The target is the ribonuclease VapC from Rhodospirillales.

Target sequence: MSARIVDASVAVRWFFPEPGREEALGILRSASFLAAPDLIVPEVCNVAWKKVRLGQARPDQAMDISRRLRGFFADLAPSPTIAPRAVEIALEIGHPVYDCFYVALAEQRSLPLTTADRRLAARLAGTAYKGLVQPLGCQPLG

Starting binder sequence: GLSEEQQAELDALLALSEAKNLVTERRRAAREIETGEAAKRKHPQRPKSFEEMVDEVAQEVPEVERADIERILREVLQ

All structures and effects described here are computed predictions, assessed at the binding interface, and none has been measured.

Round 1 combines L2Y and K20R in the binder, and predicted affinity decreases. In the starting design, L2 lies on a loop against target F15, F16, P17 and R21, while K20, on the first helix, hydrogen-bonds to the backbone of target L28, R29 and A31. The variant cannot be placed reliably on the target. Either larger side chain might fit poorly, but their effects cannot be separated. The starting sequence remains the working design.

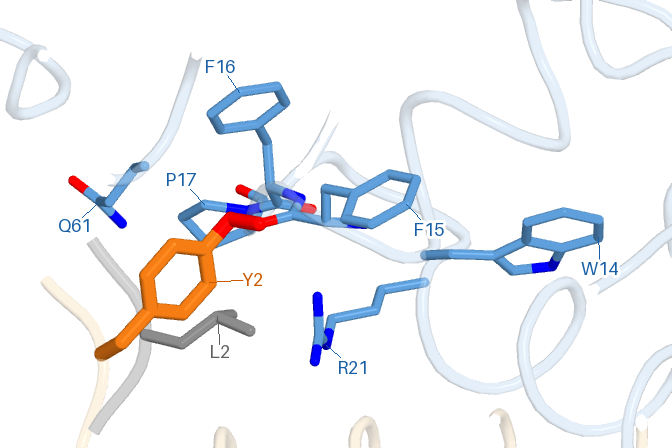
L2Y near target F15, F16, P17 and R21, with the old side chain in gray, the new one in orange and target residues in blue. Dashes in these pictures mark polar contacts in a single prediction; the text counts only contacts that most of the models share.

Round 2 introduces G1S and T24R, and the modelled interface improves. At the binder's N terminus, serine only grazes target P17, Q56, R58 and Q61, much as glycine did. On the first helix, T24 had no consistent partner, whereas R24 reaches target F33. A long side chain lying against an aromatic ring is a plausible source of the gain, although neither change is tested alone. Both enter the working design.

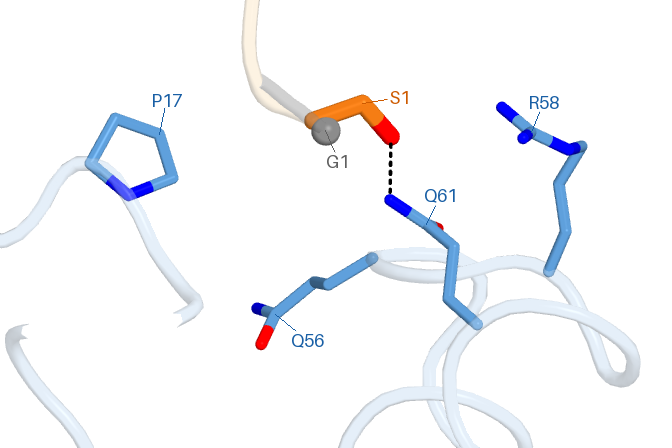
G1S with target P17, Q56, R58 and Q61.

In round 3, E52Q leaves predicted affinity essentially unchanged. This position on the binder's second helix makes no lasting contact with the target as either glutamate or glutamine, so its charge appears to matter little for binding. E52 is retained.

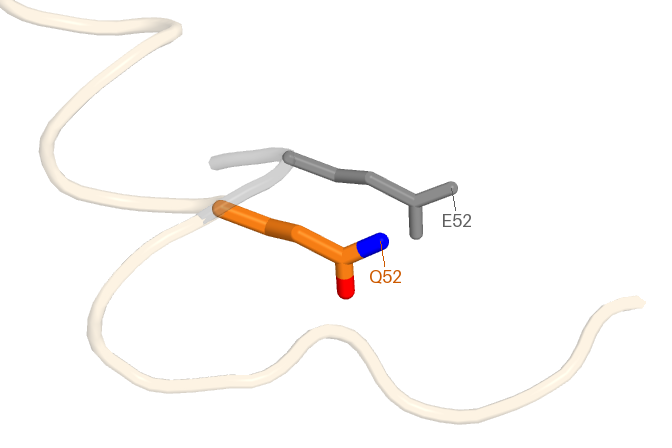
E52Q, with no target residue close enough to be drawn.

Round 4 pairs S17L with R24F and is predicted to diminish binding sharply. Binder S17 had rested against target F72, and R24 against target F33. Hydrophobic replacements might seem suited to these aromatic neighbours, yet no dependable binding arrangement emerges. A branched leucine or a rigid ring may be hard to accommodate, but the result does not show which. Both changes are discarded.

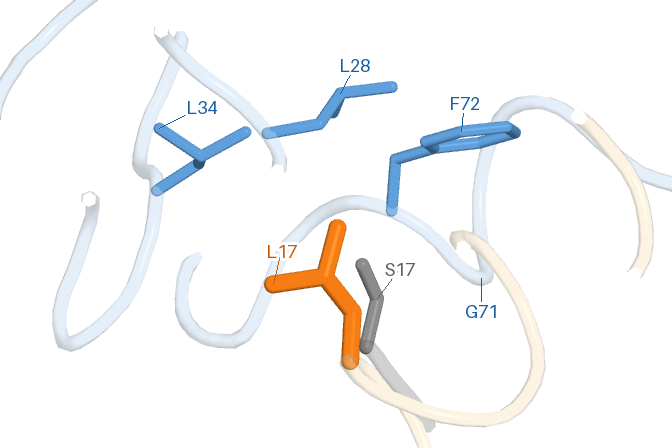
S17L with target L28, L34, G71 and F72.

With L10R and L13V in round 5, the modelled interface deteriorates severely. Both leucines project from the binder's first helix onto hydrophobic target residues, L10 onto W14, F15 and F72, and L13 onto L25 and L28. The variant's position on the target is uncertain. Arginine would bring a charge into an aromatic patch, and valine has less reach and favors helices less, so either could be responsible. The working design keeps both leucines.

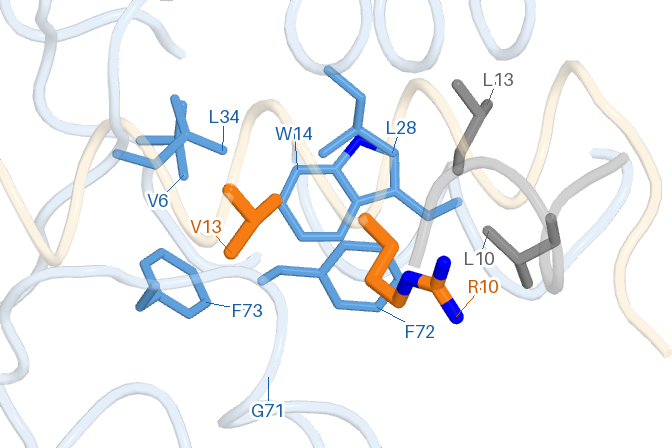
L10R and L13V laid onto the earlier design's pose, with target residues including W14, L28, F72 and F73.

Round 6 tests K20M alone, and predicted affinity decreases steeply. In the working design, the binder's lysine donates a hydrogen bond to the backbone of target A31. Methionine has a similar length but neither the charge nor the donor group, and the variant has no well-defined bound position. This suggests that the lysine's polar tip helps anchor the helix. K20 stays.

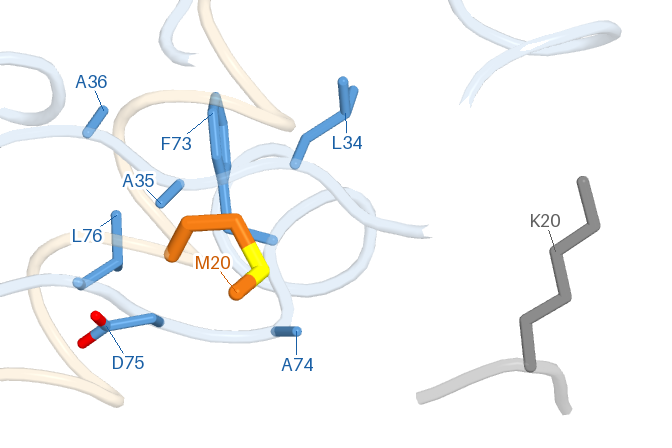
K20M laid onto the earlier design's pose, with target residues including L34, F73, A74 and D75.

The round 7 variant, carrying L13E and L14H, underperforms in silico by a wide margin. Binder L13 had covered target L25 and L28, and binder L14 had lain across target R68, G71 and F72. No trustworthy complex is obtained. Making both side chains polar probably disrupts the helix's hydrophobic binding face, although the share of each is unknown. Neither change is kept.

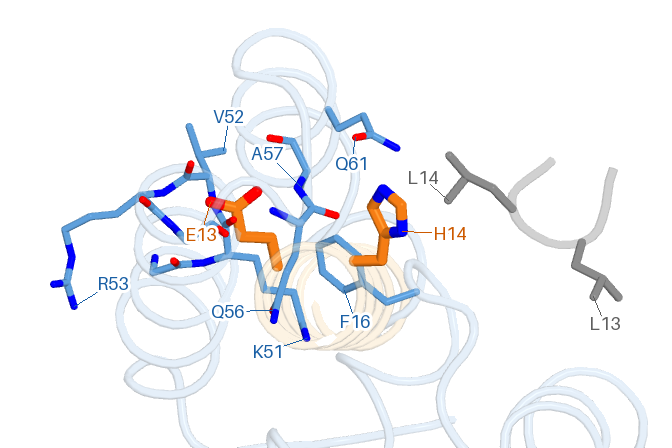
L13E and L14H laid onto the earlier design's pose, with target residues including F16, Q56, A57 and Q61.

Round 8 makes the change E60F, and predicted affinity increases markedly. The glutamate, on the binder's second helix, had no stable target contact. Phenylalanine settles against target R68, R70 and G71, while binder E18 loses its packing on G71. A flat ring can lie along arginine side chains and over the backbone exposed at a glycine, which may contribute to the gain, as may removal of the acid itself. F60 joins the working design.

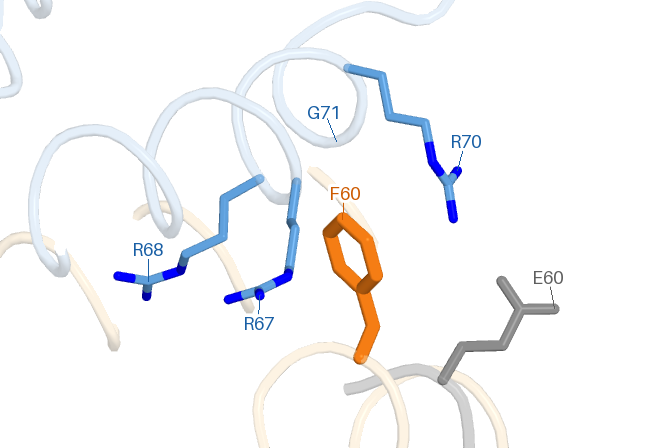
E60F, with the old binder laid onto the new pose, beside target R67, R68, R70 and G71.

In round 9, L14I is predicted to diminish binding greatly. On the binder's first helix, isoleucine still meets target R68 and F72 but loses the leucine's contact with G71. The side chains are equal in size and similarly hydrophobic, so shape is the likely cause: isoleucine branches closer to the backbone and appears to fill this site less well. L14 is retained.

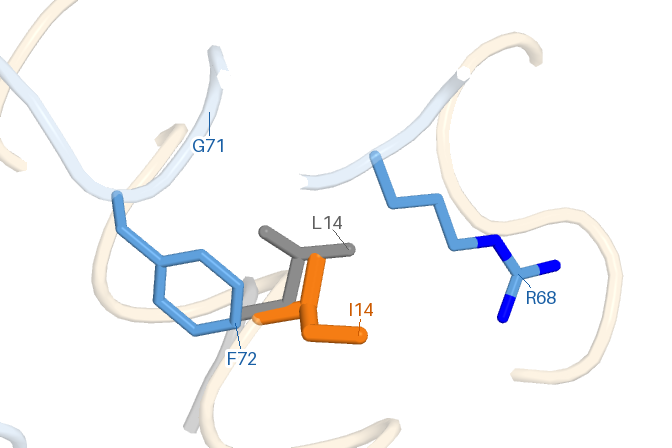
L14I with target R68, G71 and F72.

Round 10 places L14E at the same position, and the modelled interface deteriorates. Glutamate stays against target R68 and F72 and adds a salt bridge to R68, but it too misses G71. The charge pair may explain why the loss is smaller than with isoleucine, yet it apparently cannot replace the close nonpolar fit of leucine. The working design is unaltered.

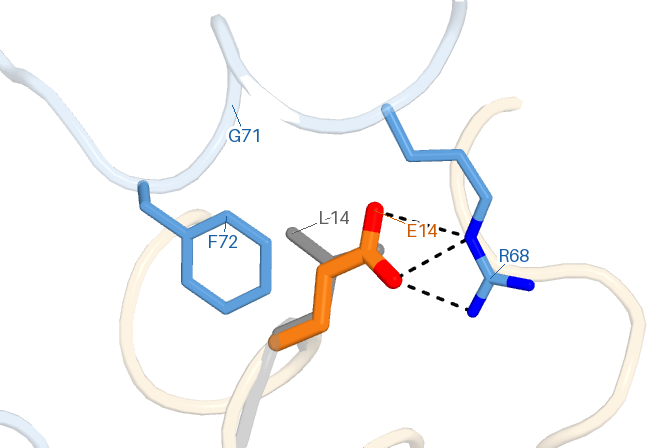
L14E with target R68, G71 and F72.

The round 11 change, F60R, performs about as well in silico as the working design. Arginine keeps none of the ring's steady contacts with target R68, R70 and G71, while binder E18 returns to G71. The ring's packing therefore seems dispensable. The gain in round 8 may owe much to removing glutamate, though the contacts do not explain why an acid would be unfavorable near these target arginines. F60 remains.

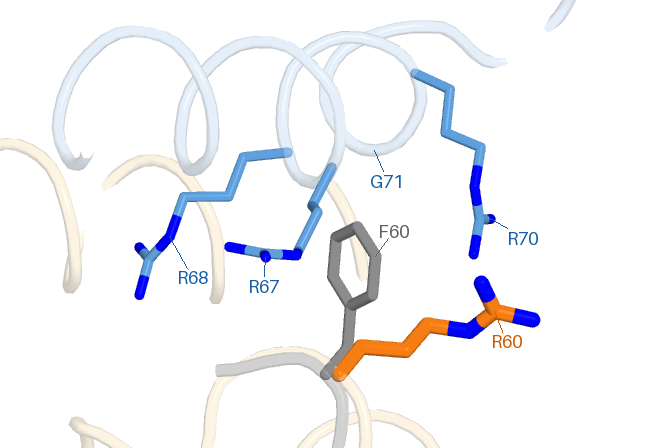
F60R with target R67, R68, R70 and G71.

Round 12 tries R24K, and predicted affinity holds about level. Lysine preserves the contact with target F33 and also touches A74. Nearby, binder N21 gains a hydrogen bond to the backbone of target A74, while binder K20 loses its bond to the backbone of target R29. These shifts may offset each other, and either long, basic side chain appears to suit position 24. The working design keeps R24.

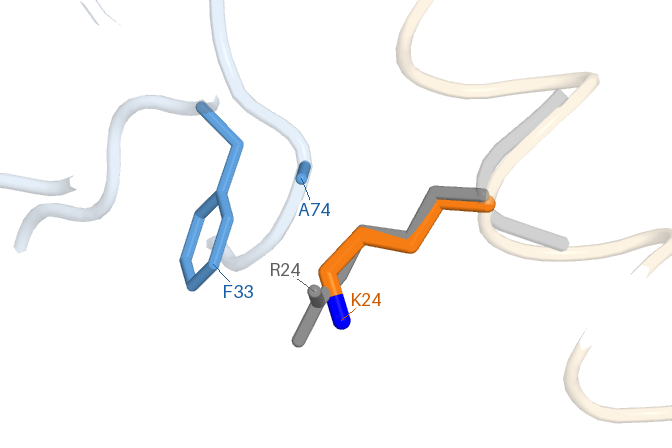
R24K with target F33 and A74.

With K20E in round 13, the binder underperforms badly in silico. The lysine had hydrogen-bonded to the backbone of target R29 and A31, and the variant yields no credible docked structure. Glutamate cannot donate to backbone carbonyl oxygens and would tend to repel them. Together with K20M, this points to a need for a positively charged donor at this part of the target. The change is dropped.

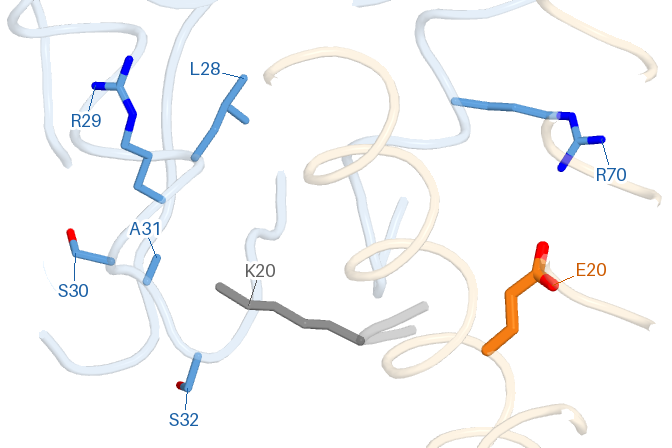
K20E laid onto the earlier design's pose, with target residues including L28, R29, S30 and A31.

Round 14 combines D11N and S17R, with no appreciable effect on the modelled interface. Binder D11 had formed a salt bridge with target R68, which asparagine only brushes. Binder R17 keeps the serine's contact with target F72, extends to L28 and L34, and hydrogen-bonds to the backbone of L28 and A31. Binder K20 meanwhile loses its bonds to target R29 and A31. Arginine seems to take over the lysine's role, and position 17 evidently has room for a long, flexible side chain. Gains and losses may cancel, and neither change is adopted.

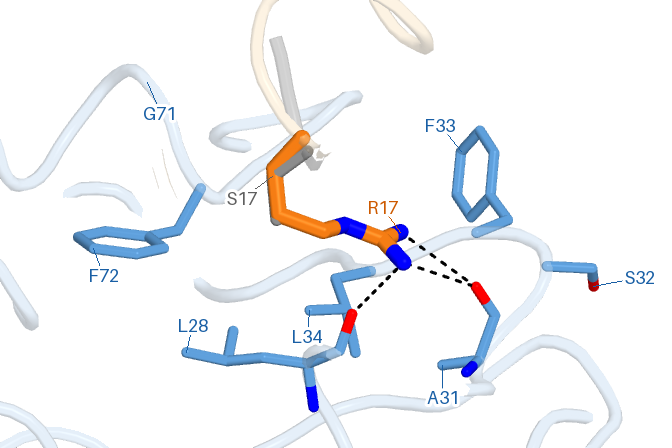
S17R with target residues including L28, A31, L34 and F72.

In round 15, E9T lowers the binder's fortunes: predicted affinity decreases. Glutamate on the first helix forms a salt bridge with target R29, although it also lies near the like charge of target E22. The shorter, neutral threonine scarcely reaches R29. Losing the bridge apparently costs more than any relief from repulsion, and threonine's weaker helix preference may add to the loss. E9 stays.

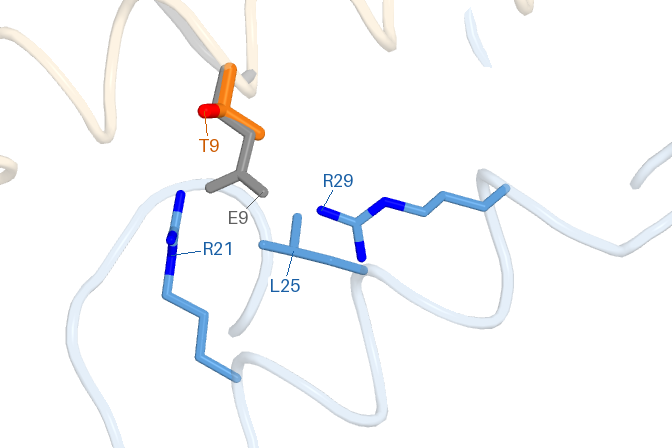
E9T with target R21, L25 and R29.

Round 16 introduces E18M, which is predicted to boost binding. In the working design, this glutamate on the binder's first helix is only in marginal contact with target G71, whereas methionine lies firmly against it. A flexible, nonpolar side chain probably covers the exposed glycine without the cost of stripping water from a charge. M18 is carried forward.

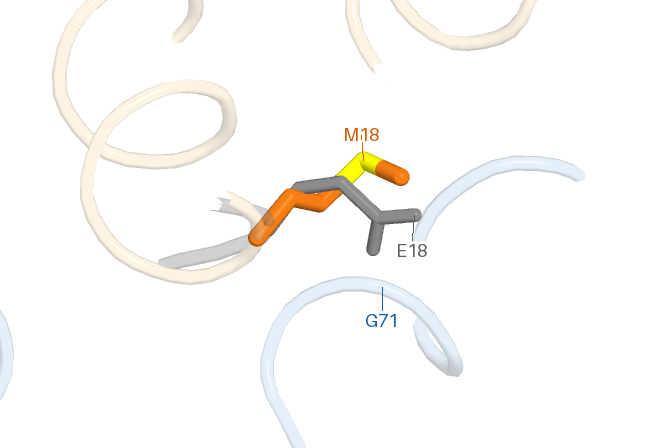
E18M with target G71.

The best design overall carries G1S, T24R, E18M and E60F, and it far outperforms the starting binder in silico. Its interface is predicted with confidence and also includes a hydrogen bond from binder S1 to target Q61.

Final binder sequence: SLSEEQQAELDALLALSMAKNLVRERRRAAREIETGEAAKRKHPQRPKSFEEMVDEVAQFVPEVERADIERILREVLQ

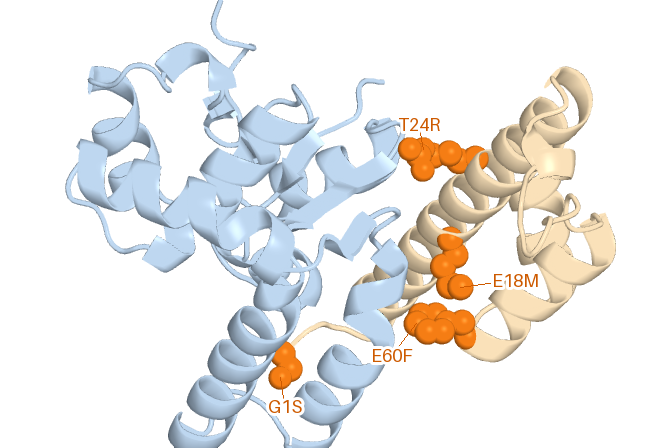
The whole final complex, with the target in pale blue, the binder in pale orange and the side chains that differ from the start as orange spheres.

The predictions favor a binder helix with a closely fitted hydrophobic face: L10 on target W14, F15 and F72, L13 on target L25 and L28, and L14 on target R68, G71 and F72. The evidence is most direct for L14, where even isoleucine is poorly tolerated, while L10 and L13 are varied only in paired changes. Target G71 appears to reward nonpolar cover, which binder M18 extends. At binder position 60, phenylalanine and arginine do about equally well, and glutamate is best avoided.

Around this core, the models prefer a positively charged donor for the target backbone from L28 to A31, supplied by binder K20 or, apparently, by arginine at position 17. They also favor glutamate at position 9 opposite target R29, and accept arginine or lysine at position 24 against target F33. Binder L2 against target F15 to P17, and binder N21 on the backbone of target G71 and F73, persist in the final interface, but neither is tested alone. The changes to avoid for predicted affinity are methionine or glutamate at position 20, threonine at position 9, the pairing of S17L with R24F, and replacements that shorten, reshape or add charge to the central leucines.